# Shaping a minibinder for a Streptomyces HEAT repeat protein

The starting design is a 72-residue minibinder that lays two helices and a pair of strands against a HEAT repeat domain-containing protein from Streptomyces.

Target sequence: MRTHPDPLHRLFGAEVLRRTHLFDDRDEDPLADPALDIFTDWSAEETDPDVLIEVPVALGEHIDPRAEAALLPYAGHPGARVRRAVARGLSAWLSPPAFSGDARRALPQLIADPDAVVRKSACRTVAEQRDHDPVLADAMAAVLDDSDRLVQLAAVYGLALHNDERCVEAARHLGPPQRGSLEEEHYLEAAWRYEWRRDRR

Starting binder sequence: SKKRERIKKKVLRIVKYLDTLLDKVEENDDPLVIKEYQKGLETALEFLKKFEGYNVSVYVDKKGRLFAKLRV

This is the structural model for those sequences.
Amino acid sequence: MRTHPDPLHRLFGAEVLRRTHLFDDRDEDPLADPALDIFTDWSAEETDPDVLIEVPVALGEHIDPRAEAALLPYAGHPGARVRRAVARGLSAWLSPPAFSGDARRALPQLIADPDAVVRKSACRTVAEQRDHDPVLADAMAAVLDDSDRLVQLAAVYGLALHNDERCVEAARHLGPPQRGSLEEEHYLEAAWRYEWRRDRR
Amino acid sequence: SKKRERIKKKVLRIVKYLDTLLDKVEENDDPLVIKEYQKGLETALEFLKKFEGYNVSVYVDKKGRLFAKLRV
């Protein structure tokens, strides 16, 4: 599959491999390590730029220190789609939950990335992890006045989930969600729920 | 418990996969490619039902954008 001459077939082969290890319901994810090995070897052999983007995507779907070490060098990649995969792929895998030091240094830079989708993705990654480090909260707060409304809302979301008061005034300033946008409703609801919890104290 | 932590990690991995597939569906105009990614979305959503009892919220807006939230 990864040696097929048609890049579209190789792309679908990568998709099948991702589904194979992700949707295995056996305890301890026995296919995760073999799949990681395959994607790591694949990146060394693949020449098609559209198929190569699948490598950082696949690495980010493993919660594993080896996958992270291979993923982080892509954080400076010239392609925004590659940097988006890095931003989405980082996780707080330490126990108790925390980002590695390298990830914690990379995430503020990704939150400040020139590409709005990378900034939004990095905010969501921080928001949805249980590492409530003030450095990460400050990075999200710095984009509360971002030029992109969804980045501003993702920052509100992350601050709210981290119980950071700065989400309250920012949410009020951004106003109601756009009609039909469940994403905006989701982000703003987090701030409304935080304000409700705060006021009940 | 170790089992609860493994489940949380598994759900997070699947949520990352879902988020990526939504981008791919939105970015593509080839019906064959879109159909293949939609199979992945359906599979992931069906698989997440196995984790009933965890606060996983999955949203699809009118523009077809899907995202999932894990309880913090």
């Amino acid at each position: 599959m990864r040696t097929h001459p048609d890049p579209l077939h190789r792309l679908f082969g990568a998709e099948v491999l991702r589904r194979t290890h992700l949707f295995d319901d056996r305890d301890e994810d026995p296919l995760a390590d073999p799949a990681l090995d395959i994607f790591t070897d694949w990146s060394a052999e693949e020449t098609d730029p559209d198929v190569l983007i699948e490598v950082p995507v696949a690495l980010g779907e493993h919660i594993d220190p080896r996958a992270e070490a291979a993923l982080l060098p892509y954080a400076g990649h010239p392609g925004a789609r590659v940097r988006r995969a890095v931003a989405r792929g980082l996780s707080a895998w330490l126990s108790p939950p925390a980002f590695s030091g390298d990830a914690r240094r990379a995430l503020p830079q990704l939150i400040a990335d020139p590409d709005a989708v990378v900034r939004k993705s990095a905010c969501r990654t921080v928001a949805e992890q249980r590492d409530h480090d003030p450095v990460l909260a400050d990075a999200m707060a710095a984009v509360l006045d971002d030029s992109d409304r969804l980045v501003q809302l993702a920052a509100v979301y992350g601050l709210a989930l981290h119980n950071d008061e700065r989400c309250v005034e920012a949410a009020r300033h951004l106003g109601p969600p756009q009609r039909g946008s469940l994403e905006e409703e989701h982000y703003l609801e987090a701030a409304w729920r935080y304000e409700w919890r705060r006021d009940r104290r | 418990s170790k089992k609860r932590e493994r489940i949380k990690k598994k759900v997070l991995r699947i949520v990352k996969y879902l988020d990526t597939l939504l981008d791919k569906v939105e970015e593509n105009d080839d019906p064959l490619v879109i159909k293949e990614y939609q199979k992945g979305l359906e599979t992931a959503l069906e698989f997440l039902k196995k984790f009933e009892g965890y606060n996983v919220s999955v949203y699809v807006d009118k523009k077809g954008r899907l995202f999932a939230k894990l309880r913090v």

Binder helix 1 makes most of the contacts, running from the target's acidic loop around D29, past target L22 and F23, to target R84 and R88. Helix 2 also covers target F23, while the strands rest near target L182. All structures here are computed, and every verdict on binding comes from prediction rather than measurement.

Each candidate is made from the parent, the best design so far, and compared with it. Residues belong to the binder unless marked as the target's.

## The middle of helix 1

What happens with I to A at position 14 and K to E at position 49?

Result: Computed binding is about level, and the parent stays. I14 packs against target F23, which the smaller alanine only grazes. Position 49, on helix 2, has no lasting contact in either form. The fuller packing at position 14 appears dispensable in this setting.

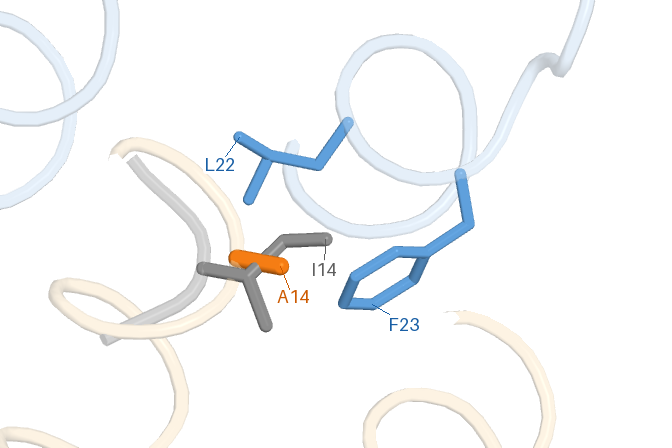
I to A at position 14 beside target L22 and F23, with the old side chain gray, the new one orange and target residues blue. In every panel, a dashed line is a polar contact in that particular model; only those that persist from model to model count as bonds in the text.

How does the design fare with R to K at position 13 and Y to R at position 17?

Result: The predicted loss is large, and no reliable pose emerges. In the parent, R13 bridges to target D29 and hydrogen-bonds to target H21 and the E61 backbone. Y17 lies against target L22 and F23 and hydrogen-bonds to target E15 and R19. Lysine offers fewer hydrogen-bonding directions, while arginine at 17 could crowd positive charge near target R18 and R19. Either might be responsible.

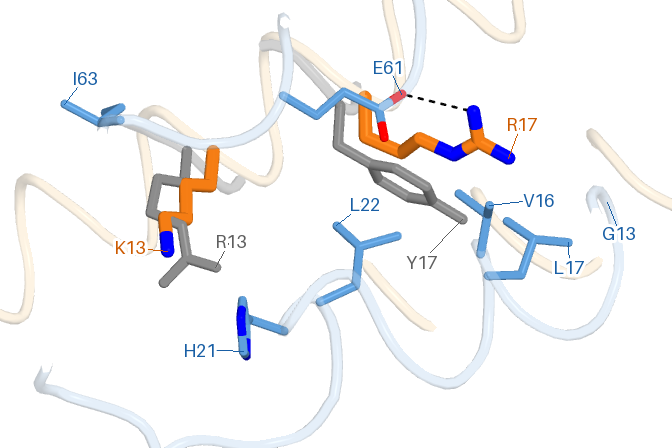
R to K at position 13 and Y to R at position 17, with target H21, L22, E61 and I63.

## Helix 2 and the strands

What follows from G to K at position 40, Y to E at 59, K to E at 62 and K to N at 63?

Result: The modelled interface improves, and this candidate becomes the parent. K40 gives helix 2 a salt bridge to target E15, which glycine could not make. In the loop between the strands, E62 pairs backbone to backbone with target G180, and N63 hydrogen-bonds to the backbone of target R179. E59 keeps the tyrosine's packing on target L182. Both the bridge and the better-attached loop may contribute.

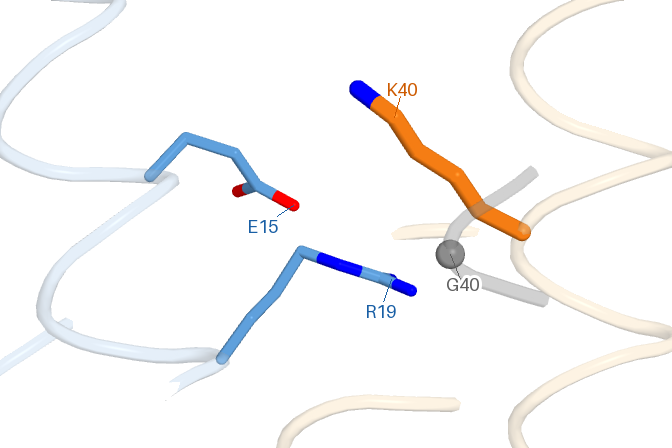
G to K at position 40, with target E15 and R19.

What about T to E at position 43 with A to Q at position 68?

Result: This pair is expected to enhance affinity and is carried forward. T43 has no stable contact in the parent, whereas the longer, acidic E43 forms a salt bridge with target R19. Q68, on the second strand, makes no lasting contact. The bridge is the likelier explanation, giving helix 2 complementary charges for both target E15 and R19.

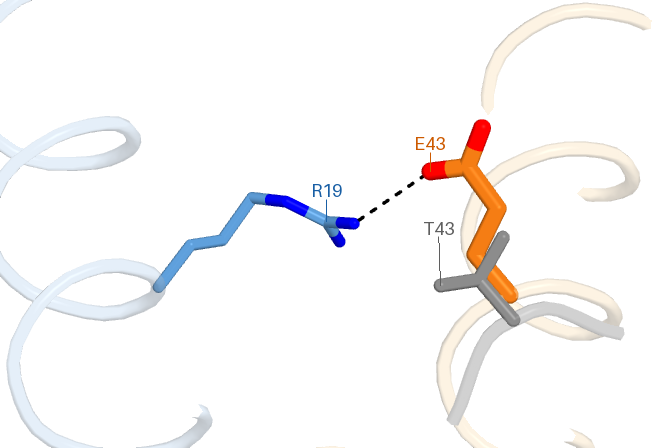
T to E at position 43, with target R19.

How does the parent respond to R to K at position 6, E to Y at 43, F to L at 67 and K to Y at 69?

Result: Computed binding goes down. Y43 trades the bridge to target R19 for packing on target F23. L67 keeps target L182 and gains a backbone hydrogen bond with target H186, but covers less than the phenylalanine ring did. K6 moves a salt bridge from target D27 to E28, and Y69 merely brushes target E128. The new contacts apparently fail to repay those lost.

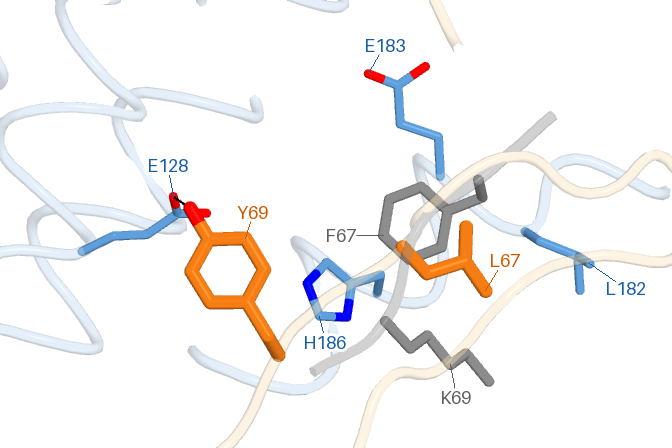
F to L at position 67 and K to Y at position 69, with target E128, L182, E183 and H186.

What if E to T at position 43 and N to K at position 63 restore two starting residues?

Result: The modelled interface deteriorates. The bridge to target R19 and the hydrogen bond to the target R179 backbone both disappear, and neither restored residue finds a steady partner. This suggests that at least one of those links matters.

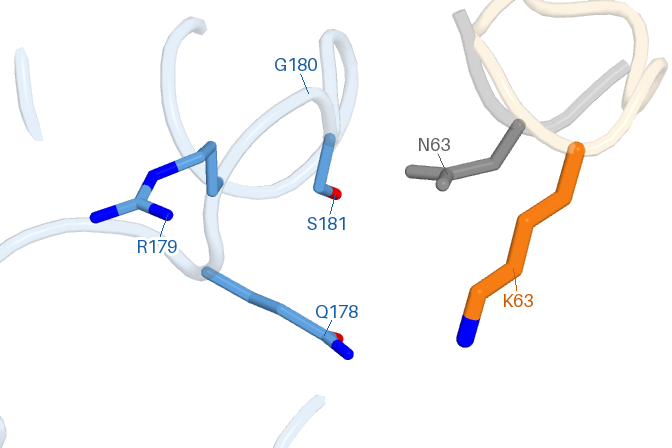
N to K at position 63, with target Q178, R179, G180 and S181.

## The contact face of helix 1

What is the effect of D to Y at position 23 and V to R at position 60?

Result: Predicted affinity is essentially unchanged, so the parent is retained. Y23 packs on target R84 but gives up the aspartate's bridges to target R84 and R88. D19, one helical turn away, picks up both, which may explain the tolerance. Position 60 only skims target L182 with either side chain.

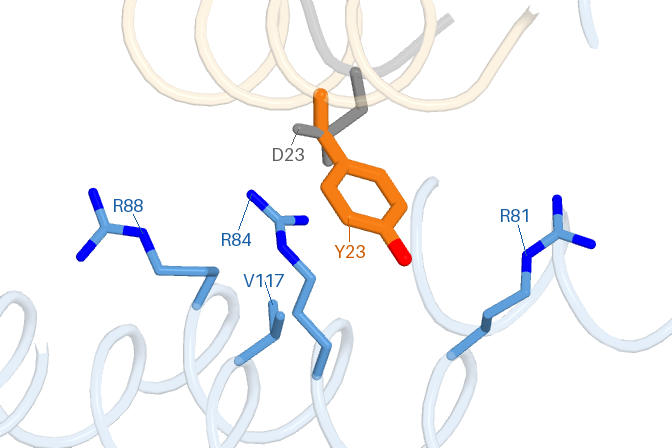
D to Y at position 23, with target R81, R84 and R88.

What comes of K to F at position 10, R to F at 13, E to D at 27 and N to M at 63?

Result: A large predicted loss follows, with no dependable placement of the binder. In the parent, K10 and R13 both bridge to target D29 and donate hydrogen bonds to target backbone, which phenylalanine side chains cannot do. Shortening E27, the partner of target R81 and R84, and removing the N63 amide could add to the damage.

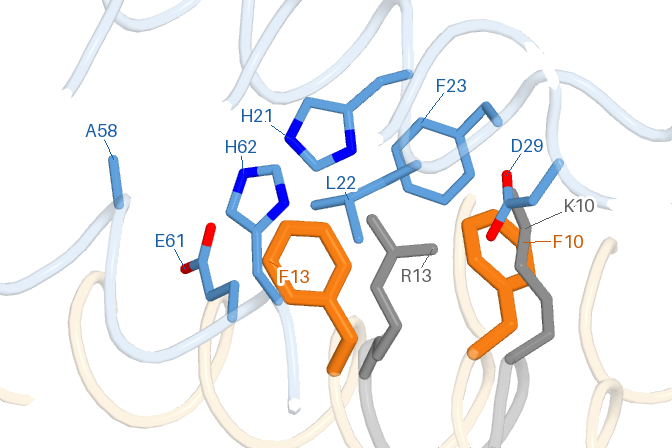
K to F at position 10 and R to F at position 13, laid onto the parent's pose, with target H21, L22, D29 and E61.

How do R to K at position 13, Y to W at 17, K to R at 40 and E to K at 43 perform together?

Result: They are expected to reduce affinity. K13 keeps the bridge to target D29 but loses the hydrogen bonds to target H21 and E61. W17 still packs well, yet lacks the tyrosine's bonds to target E15 and R19. R40 holds target E15 while sitting near the like-charged target R19, and K43 loses its bridge. Since a pose survives with K13 here, the earlier pose failure more likely involved arginine at 17.

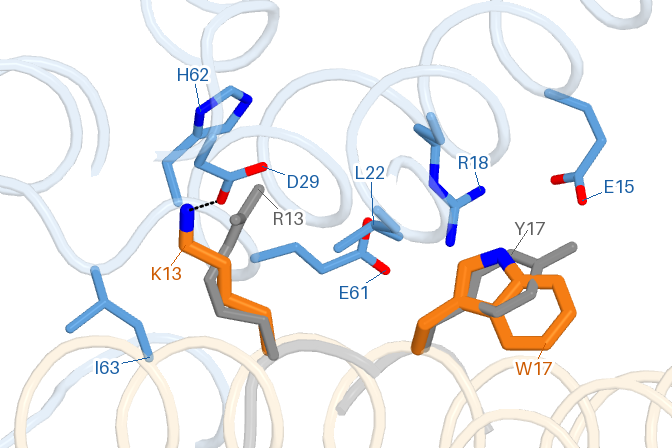
R to K at position 13 and Y to W at position 17, with target E15, R18, L22, D29 and E61.

Where do D to G at position 23, K to A at 24, F to A at 47 and D to E at 61 lead?

Result: Computed binding goes down sharply. G23 loses the bridges to target R84 and R88, although D19 takes up the latter, and glycine may also loosen the helix. A24 loses target E54, and A47 on helix 2 keeps target F23 but no longer reaches target D25. E61 adds a hydrogen bond to the target E183 backbone, seemingly too little to compensate.

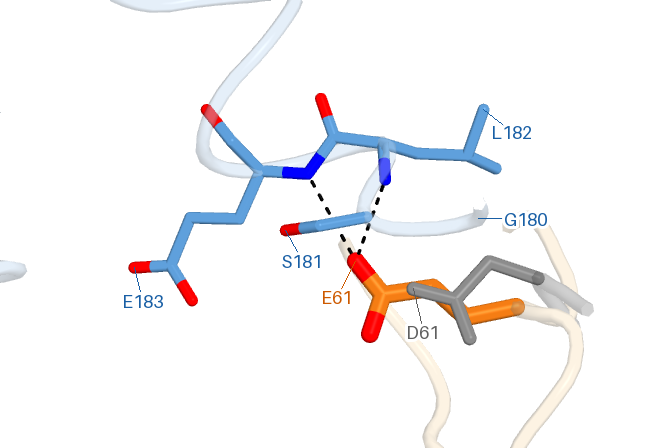
D to E at position 61, with target G180, S181, L182 and E183.

What happens with K to E at position 24 and K to Q at position 40?

Result: The outcome is a predicted loss. The lysines' salt bridges to target E54 and E15 vanish, and neither replacement holds a contact. The binder shifts, and K10 loses its bonds to the backbone of target H21 and L22. These two charge pairs may help keep the binder in register.

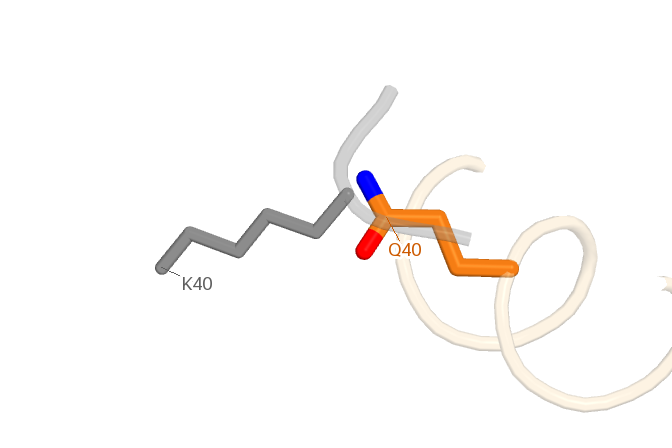
K to Q at position 40, with the parent laid onto the new pose and no target residue near enough to draw.

What about L to E at position 12, Y to R at 17, N to D at 63 and F to L at 67?

Result: The modelled interface deteriorates severely, leaving no trustworthy pose. L12 only grazes target I63 in the parent, while N63 and F67 hold the region around target L182. Arginine at 17 again accompanies a failed pose, which points toward a need for the aromatic ring, though the other substitutions may share the blame.

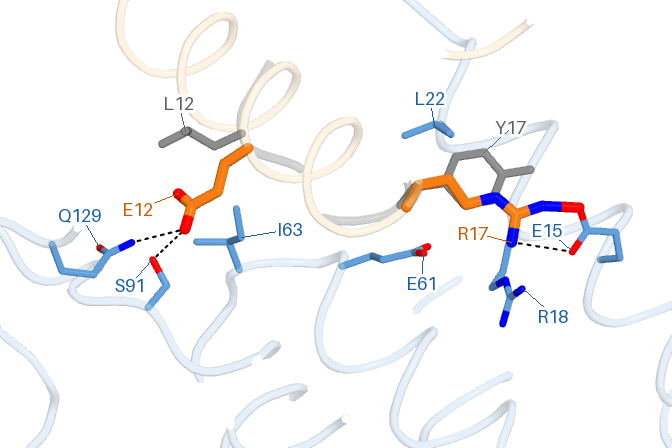
Y to R at position 17 and L to E at position 12, with target E15, R18, L22, E61 and I63.

## Around the target's E54 and R84

What follows from T to H at position 20, Q to K at 38, K to E at 49 and K to R at 69?

Result: Computed binding goes up, making this the new parent. H20 preserves the threonine's packing on target V57 and exchanges a hydrogen bond with target R18 for one with target E54. K38 and E49 have no steady contacts, and R69 lightly touches target L182 and H186. Histidine is the most visible explanation, but it is not tested alone.

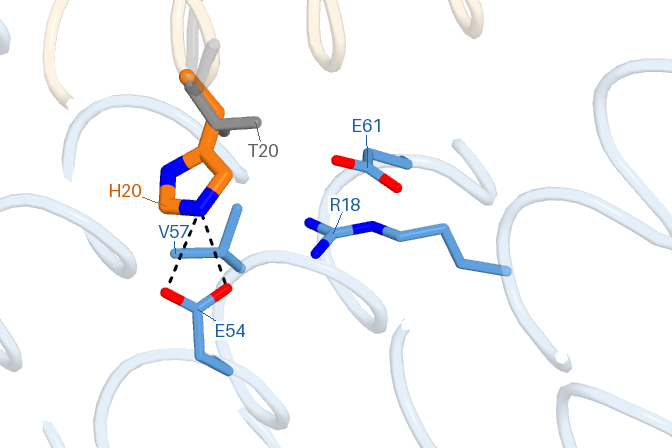
T to H at position 20, with target R18, E54, V57 and E61.

How does the design fare with E to D at position 27, K to G at 40, E to S at 43 and N to K at 63?

Result: The combination is expected to reduce affinity greatly. The shorter D27 retains target R84 but loses target R81. G40 and S43 give up the bridges to target E15 and R19, though S43 packs on target F23, and K63 lets go of target R179. Weakening several separate attachments at once probably explains the size of the drop.

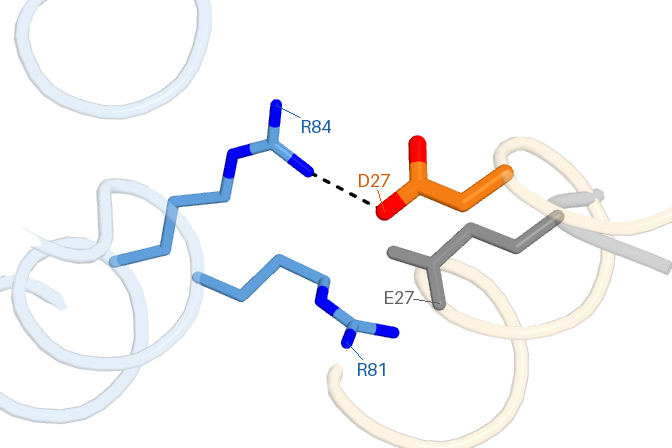
E to D at position 27, with target R81 and R84.

What is the effect of H to T at position 20, K to E at 24, E to N at 26 and N to K at 63?

Result: The predicted loss is large. Positions 20 and 24 both release target E54, and a new bridge from E24 to target R81 does not rescue the candidate. K63 again lacks the bond to target R179, while position 26 stays out of contact. A partner for target E54 seems more useful than another acid facing target R81.

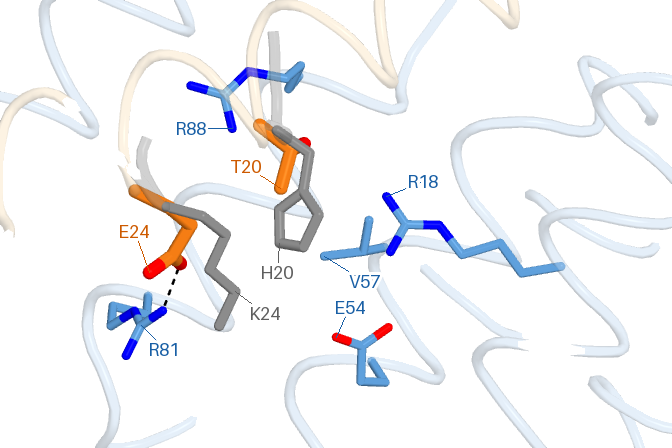
H to T at position 20 and K to E at position 24, with target R18, E54, V57 and R81.

## The rim of the interface

What comes of L to W at position 12, K to Y at 16, D to Y at 61 and E to Y at 62?

Result: Computed binding falls steeply, and the pose moves. W12 reaches target W93, but Y16 loses the lysine's hydrogen bonds to target S91 and the R88 backbone. Y61 and Y62 surrender the backbone links to target L182 and G180, and R13 loses its bond to target H21. The bulky rings appear to displace a well-fitted polar network.

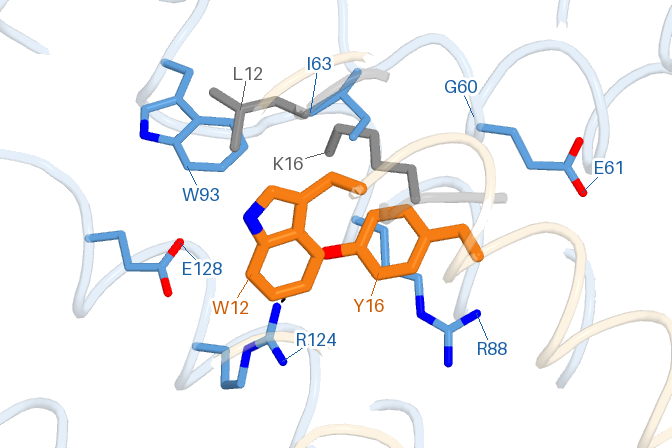
L to W at position 12 and K to Y at position 16, with target E61, I63, R88 and W93.

How do R to K at position 6, L to F at 12, E to K at 62 and R to F at 65 perform?

Result: The modelled interface deteriorates markedly. K6 again bridges to target E28 in place of D27, and F12, like leucine, only grazes target I63. F65 adds packing on target E183 and H186, but K62 detaches from target G180, and neighbouring D61 and N63 also lose contacts. The loosened loop is a plausible cause.

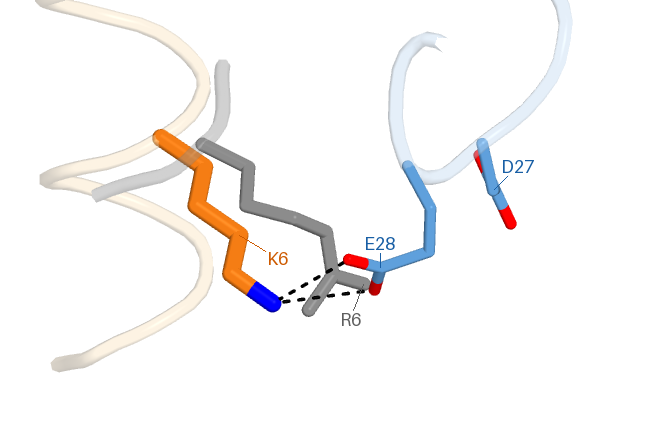
R to K at position 6, with target D27 and E28.

What happens with K to E at position 40 and K to R at position 50?

Result: Computed binding goes down, and the parent stands. R50 keeps the bridge to target D25, though with less packing. E40 switches from target E15 to target R19, which E43 already serves in the parent. Two acids near one arginine may be worth less than a separate partner for each target charge.

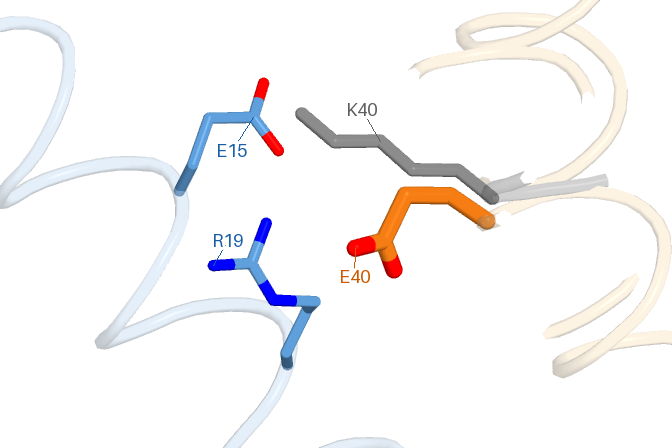
K to E at position 40, with target E15 and R19.

## What the target asks of a binder

The best design overall is the candidate that introduces H20, which also inherits K40, E43, E62 and N63. Its modelled interface is confident and represents a large predicted gain over the start.

Final binder sequence: SKKRERIKKKVLRIVKYLDHLLDKVEENDDPLVIKEYKKKLEEALEFLEKFEGYNVSVEVDENGRLFQRLRV

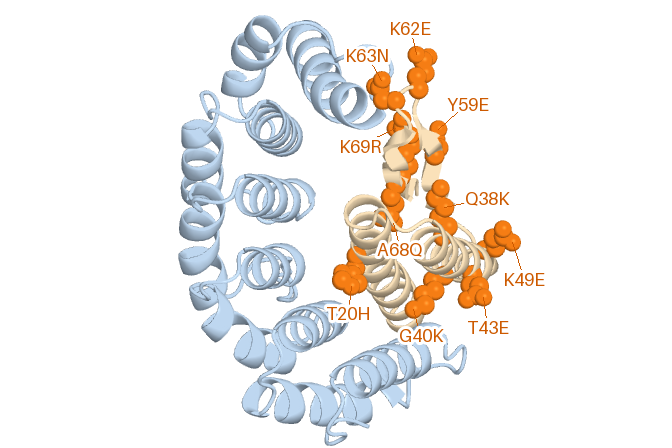
The final complex, with the target pale blue, the binder pale orange and side chains that differ from the start shown as orange spheres.

Because substitutions come in groups, the lessons for single positions are inferences. The predictions favor a helix 1 with basic hydrogen-bond donors at 10 and 13 for target D29 and the nearby backbone, lysine at 16, and tyrosine at 17 against target L22 and F23. Farther along, they favor H20 and K24 facing target E54, and a glutamate at 27 long enough to span target R81 and R84.

On helix 2, the preferred pattern is K40 for target E15, E43 for target R19 and F47 over target F23 and D25. The strand region does best with D61, E62 and N63 holding the target backbone from R179 to L182, and F67 packed alongside.

Position 14 tolerates alanine, and position 23 tolerates tyrosine when a nearby acid takes over its bridges. The predictions argue against arginine at 17, reversed charges at 24, 40 or 43, lysine at 62 or 63, and aromatic rings in place of the polar anchors at 10, 13, 16, 61 and 62.